Q: How can a nanobody grip a largely helical surface where exposed hydrophobic side chains sit among both acids and bases?

The target is an ArsR family transcriptional regulator from Candidatus Lokiarchaeota: MAKLKKWNSIPVENEIISILVKNRGEMLTSDLLRQLSNKYQDFTRTDLDQALFKLEVRSFIFVVSIKKDVSKVEINPRGNFSHQIMAEIRKFTH

The starting nanobody is: QVQLQESGGGLVQAGGSLRLSCAASGNISSISYMGWYRQAPGKEREFVAAILSDGELIYADSVKGRFTISRDNAKNTVYLQMNSLKPEDTAVYYCASNLRSYWGQGTQVTVSS

The predicted pose of the binder on its target:
């Protein structure tokens, strides 16, 4: 088992985008929280919400409520991503 | 559960000021950030300003330099000071939290020319 890292030493917003790209551009907040909590020590729902808010206001993602405390997070294909990330996004968008 | 209650809206002439308040109650420890959105008639709801738990402030470009967000942690209340108001600021202003899982009822701001 890999040793858990403290999340505050990494740019978690970039990690979230990487996870979304690997999952065809969308994921539930419950699944995102589970993956990040398994990977990083002391990562909480509050940390996730703040990171997602920052991404949303910068137009990198959409967040759509599904049910109480669960939302769907979708990559915005019109976001200003790096060239490499845009190439990956095009594989699953229209 | 978190409940959000806005107040402070009203009718004001262009160039005037208003201060909106958003009081939070319920499970306060679950609040990750608080912010303001607005919706003008016939338009989509848009982001205005937010304050994060670490105190970072974020503003939409359209309100920078005119609006100021602040927080009183003892009262669990966030304020939006709106100065130099323009007719295009006319909208229902909503307080929101936790990726918009919680919304206030909205307060009308009307700026007359």
């Amino acid at each position: 088992m890999a040793k858990l890292k403290k999340w505050n030493s990494i740019p978690v917003e970039n990690e979230i985008i990487s996870i979304l790209v690997k999952n065809r551009g969308e994921m539930l907040t419950s699944d995102l929280l589970r993956q990040l909590s398994n990977k990083y020590q002391d990562f909480t729902r509050t940390d996730l919400d703040q990171a997602l808010f920052k991404l949303e206001v910068r137009s990198f993602i959409f967040v759509v409520s599904i049910k109480k405390d669960v939302s769907k997070v979708e990559i915005n294909p019109r976001g200003n991503f790096s060239h490499q990330i845009m190439a990956e996004i095009r594989k699953f968008t229209h | 559960q978190v409940q959000l209650q806005e107040s402070g809206g009203g009718l004001v002439q262009a160039g005037g000021s208003l201060r909106l308040s958003c009081a939070a109650s319920g499970n306060i420890s679950s609040i990750s950030y608080m912010g303001w959105y607005r919706q003008a008639p016939g338009k989509e709801r848009e982001f205005v300003a937010a304050i994060l738990s670490d105190g970072e402030l974020i503003y939409a470009d359209s309100v920078k330099g005119r609006f100021t967000i602040s927080r009183d942690n003892a009262k669990n209340t966030v304020y939006l000071q709106m100065n130099s108001l323009k007719p295009e600021d006319t909208a229902v202003y909503y307080c929101a939290s936790n990726l918009r899982s919680y919304w206030g009822q909205g307060t009308q701001v009307t700026v007359s020319s």

A: It must cover the greasy patch while accommodating the surrounding charges. Initially, binder Y33, F47, A50, L52, I58 and L99 gather around target F53. Every structure and outcome here is a computed prediction rather than a measurement.

Q: What happens with M34I in CDR1, S53K in CDR2 and R100H in CDR3?

A: The modelled interface improves, making this the running best. Binder H100 packs against and hydrogen-bonds to target E56, replacing arginine's salt bridge there and its bond to the target V63 backbone. Binder K53 keeps only the backbone bond of serine's hydrogen bonds to target Q50, and position 34 makes no steady contact either way. No single change can be credited.

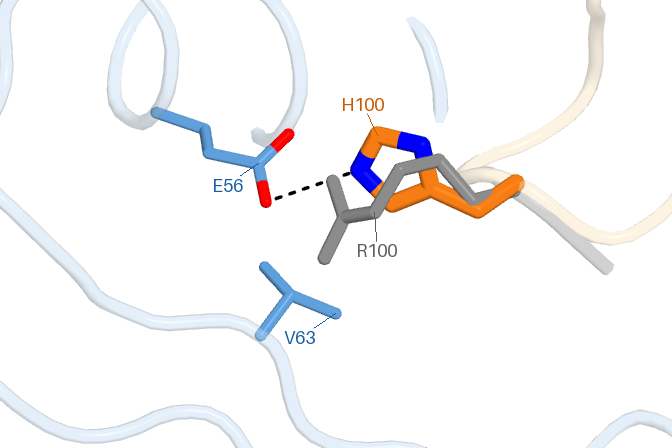
R100H beside target E56 and V63, with the old side chain gray, the new one orange and target residues blue. Here and below, any dashes link polar atoms that lie close in one sampled model; a bond that most other predictions lack is treated as absent in the text.

Q: And S101R, in CDR3?

A: This design is predicted to bind more tightly and is carried forward. Serine had no steady partner, whereas arginine forms a salt bridge with target D69. That pairing apparently outweighs the nearby positive charge of target K68.

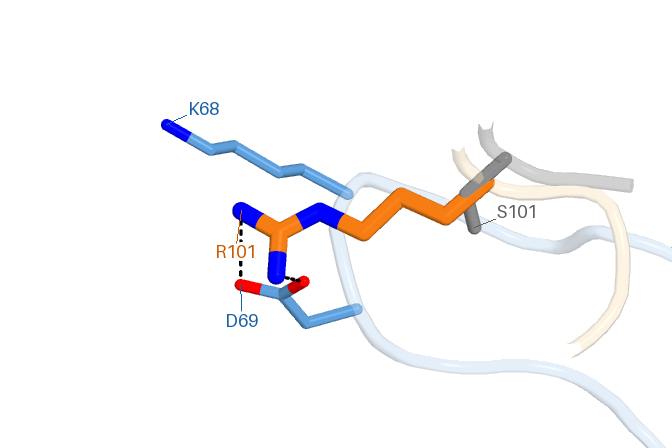
S101R with target K68 and D69.

Q: What about I31H, I58M, N98Q and R101K, spread across the three loops?

A: They underperform in silico. Binder K101 still pairs with target D69, and binder M58 extends its packing from target V57 to F53 and K54. However, binder position 31 loses a faint touch on target T46, and binder S32 loses its bond to that residue's backbone. The contacts single out no culprit.

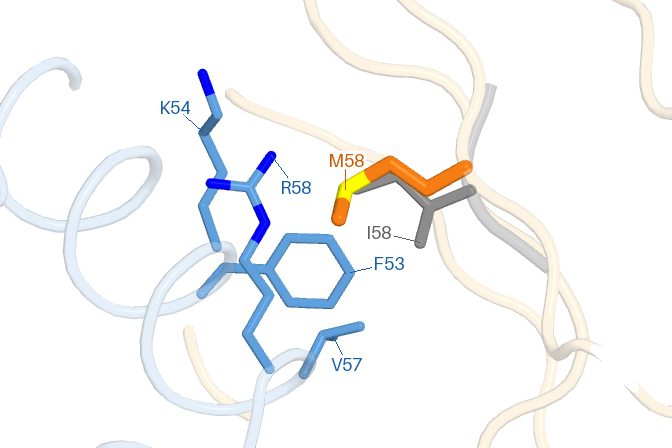
I58M with target F53, K54, V57 and R58.

Q: How do L52I and I58Y in CDR2 fare alongside R101Y?

A: The modelled interface deteriorates sharply. Binder position 52 lets go of target K54, and binder Y58 leaves target V57 for F53 and K54. Binder Y101 rests against target K67 and K68, without the salt bridge to D69. Lost charge pairing and rearranged packing may both contribute.

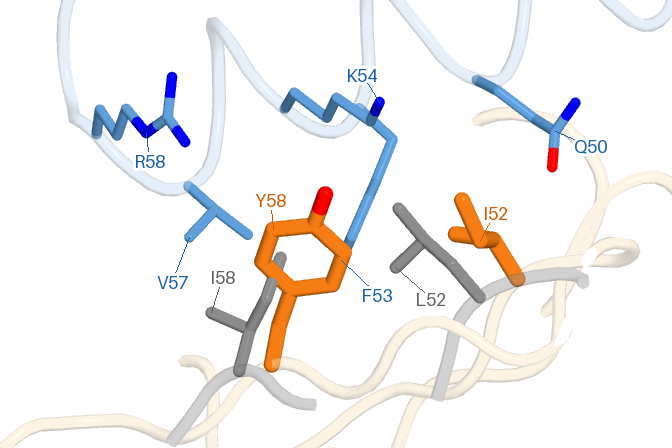
L52I and I58Y with target Q50, F53, K54, V57 and R58.

Q: What does L52F do alone?

A: Predicted binding is about the same, so leucine stays. Both side chains lie against target Q50, F53 and K54, and the ring finds no new partner.

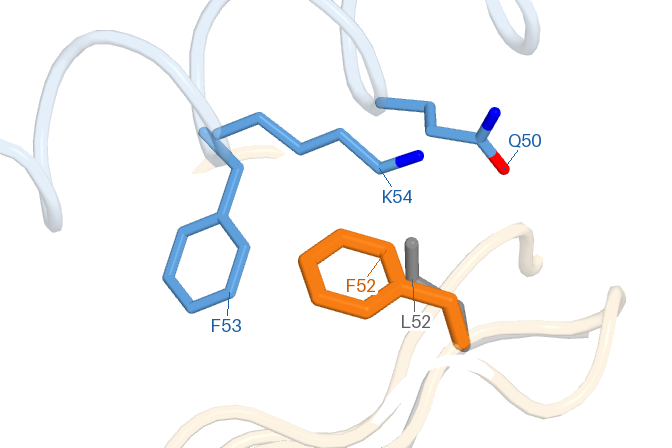
L52F with target Q50, F53 and K54.

Q: And H100G, in CDR3?

A: This design is predicted to bind far more weakly. Glycine gives up histidine's hydrogen bond and packing with target E56, suggesting that this is an important anchor. It may also loosen the loop.

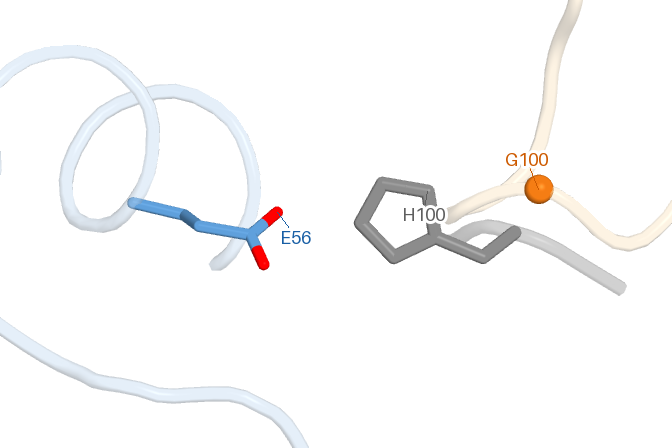
H100G with target E56.

Q: What comes of I28V, in CDR1?

A: The design holds level in silico and is not kept. Neither side chain has a steady hold on the target.

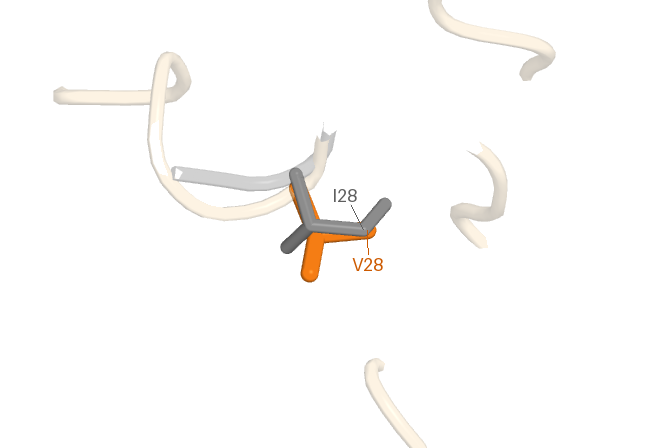
I28V, with no target residue near enough to draw.

Q: Suppose I28V and L52F are combined with L57I in CDR2 and N98G in CDR3?

A: Together they outperform the running best in silico and replace it. The changed positions keep their contacts: 28 and 57 have no steady ones, 52 has the same partners, and 98 grazes target D49. The gains lie elsewhere, as binder Y33 meets target D49, framework Y37 reaches target F53, and binder D54 pairs with target K54. Binder R101 also escapes target K68. Glycine might let the loops settle differently, but its effect is not isolated.

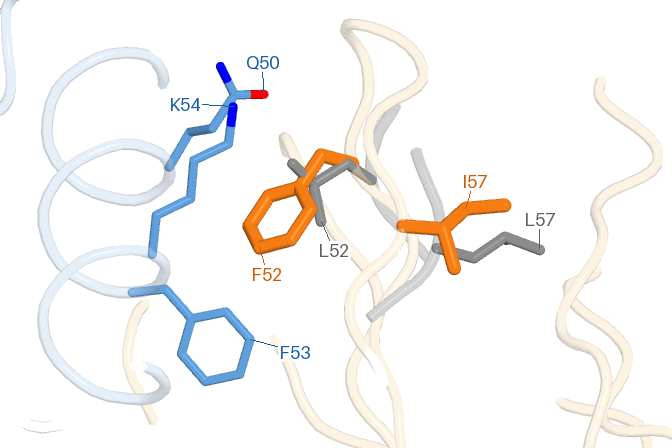
L52F and L57I with target Q50, F53 and K54.

Q: What about S30N, I31V and G35W in CDR1, plus G98T?

A: The design underperforms badly in silico, with no reliable bound arrangement. Beforehand, binder S30 bonds through its backbone to target T46, while binder I31, G35 and G98 brush target T46, F53 and D49, respectively. Replacing the glycines could crowd the interface, though that is only an inference.

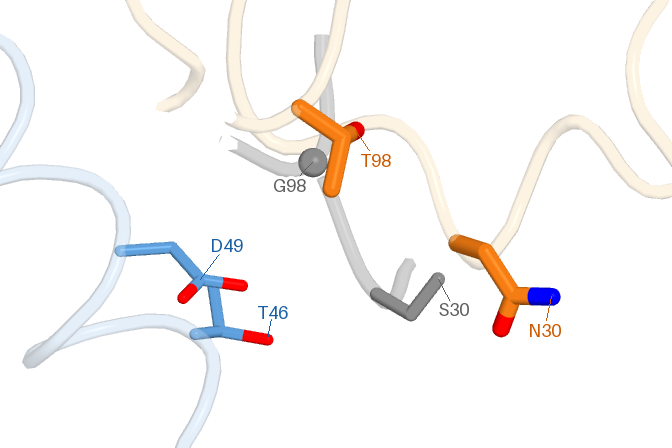
S30N and G98T with target T46 and D49.

Q: And S32K in CDR1, with F52L and G98M?

A: Predicted binding is much weaker, and the nanobody cannot be placed with confidence. In the running best, binder S32 hydrogen-bonds to the backbone of target T46 and Q50, a close approach that may not suit a long lysine. Methionine near target D49 could add crowding.

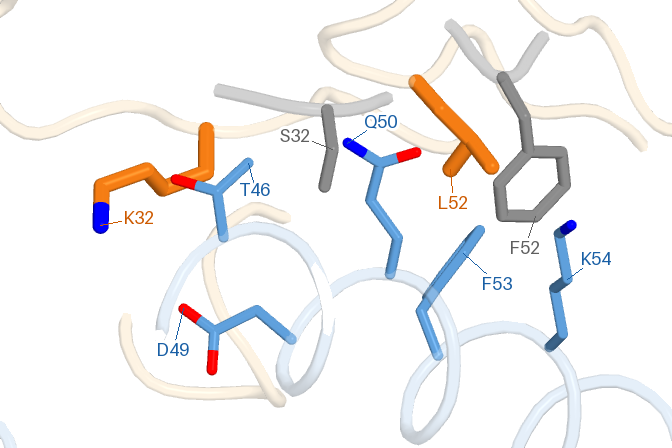
F52L and S32K with target T46, D49, Q50, F53 and K54.

Q: How about F52Y, K53I and E56Q in CDR2, with G98T?

A: The modelled interface deteriorates severely, leaving the new contacts uncertain. Binder E56 had salt bridges to target K54 and R58, which neutral glutamine cannot form. An added hydroxyl near target F53, or the loss of glycine, might also matter.

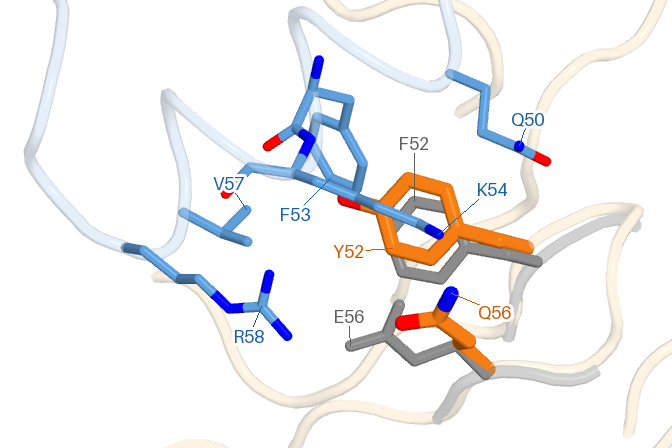
F52Y and E56Q laid onto the earlier design's pose, with target Q50, F53, K54, V57 and R58.

Q: What does D54Y do in CDR2?

A: It is predicted to bind more weakly. The salt bridge to target K54 disappears, and tyrosine finds no lasting partner. Binder Y33 and Y37 also leave target D49 and F53, respectively, so the bulky ring may disturb how the nanobody sits.

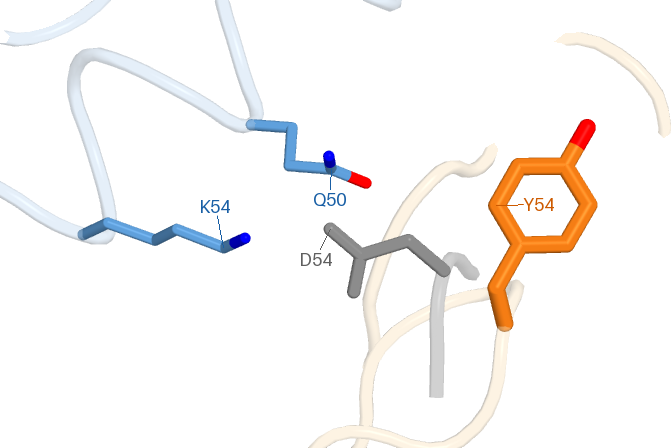
D54Y with target Q50 and K54.

Q: And S32K, F52L, K53S and R101T together?

A: They underperform heavily in silico, yielding no trustworthy placement. Threonine cannot reproduce the salt bridges that binder R101 now makes with target D49 and D69, and lysine again replaces the snug serine. Either could contribute.

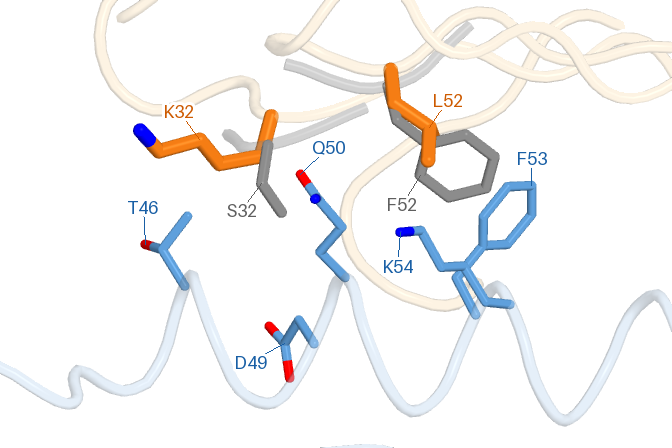
F52L and S32K against target T46, D49, Q50, F53 and K54.

Q: What if F52L, H100R and R101S restore those starting residues?

A: The modelled interface deteriorates. Leucine keeps phenylalanine's partners, and binder R100 regains its links to target E56 and V63. Binder S101, however, holds neither target D49 nor D69, a plausible cost given the earlier gain from arginine alone.

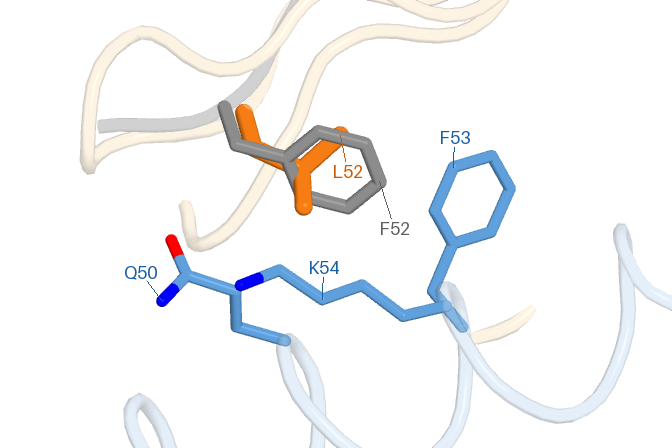
F52L with target Q50, F53 and K54.

Q: How does D54S fare?

A: Predicted binding is essentially unchanged, and aspartate stays. Serine also loses the salt bridge to target K54, so that pairing looks dispensable. Unlike tyrosine, it leaves binder Y37 on target F53, which may explain the difference.

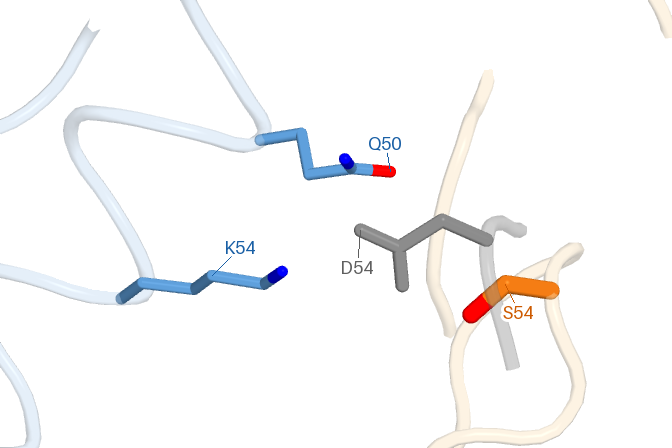
D54S with target Q50 and K54.

Q: What about S30A and Y33F in CDR1, with R101Q?

A: This design underperforms in silico. Binder A30 loses the backbone bond to target T46, and binder F33 keeps target F53 but trades D49 for Q50. Binder Q101 offers target D69 only a hydrogen bond. Weakened polar contacts in both loops may be responsible.

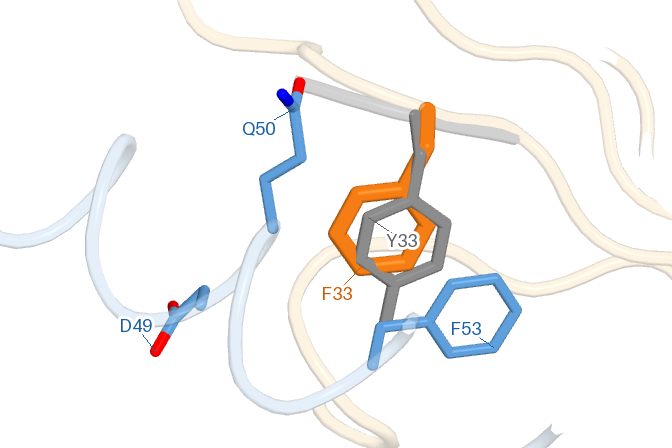
Y33F with target D49, Q50 and F53.

Q: And S32Y?

A: The design is predicted to bind much more weakly. Tyrosine still touches target T46 and Q50 but loses serine's bonds to their backbone, and binder S30 loses its bond to target T46. The ring probably holds CDR1 off the helix.

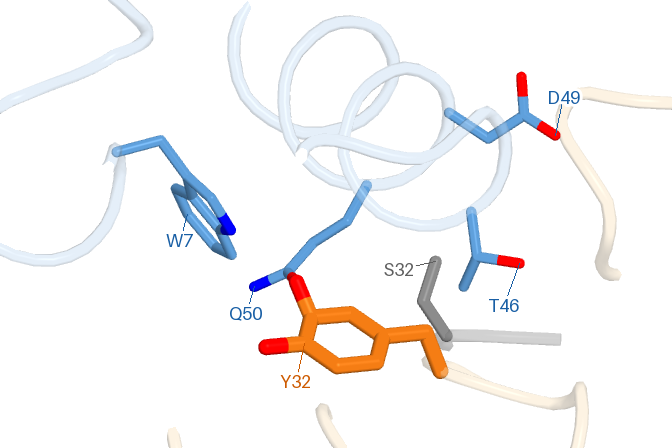
S32Y with target W7, T46, D49 and Q50.

Q: Which design comes out best overall?

A: The one carrying I28V, M34I, L52F, S53K, L57I, N98G, R100H and S101R. It far outperforms the start in silico, with a confidently predicted interface.

Its sequence is: QVQLQESGGGLVQAGGSLRLSCAASGNVSSISYIGWYRQAPGKEREFVAAIFKDGEIIYADSVKGRFTISRDNAKNTVYLQMNSLKPEDTAVYYCASGLHRYWGQGTQVTVSS

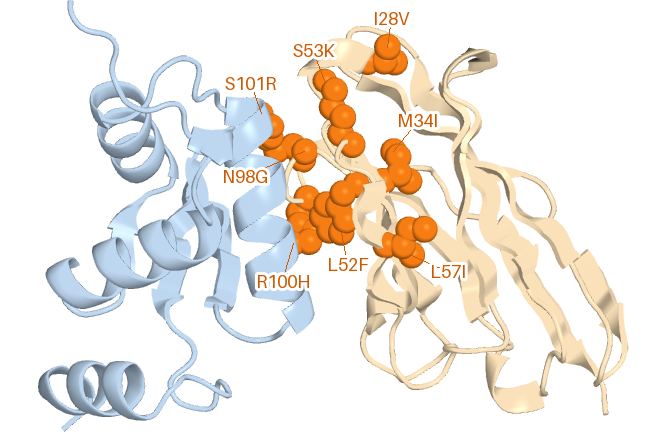
The whole final complex, with the target pale blue, the binder pale orange and side chains that differ from the start as orange spheres.

Q: What does this target want from a binder?

A: The predictions favor hydrophobic and aromatic cover for target F53 and V57, supplied by binder Y33, Y37, F47, A50, I58, L99 and either phenylalanine or leucine at 52. Around that core, they favor a small hydrogen-bonding serine at binder 32, histidine at 100 against target E56, and arginine at 101 reaching target D49 and D69. Binder E56 complements target K54 and R58, though its contribution is never isolated.

They disfavor bulk at binder 32, tyrosine at 54, glycine at 100 and neutral residues at 101. Keeping glycine at binder 35 and 98 also looks prudent, although that evidence comes only from combined changes.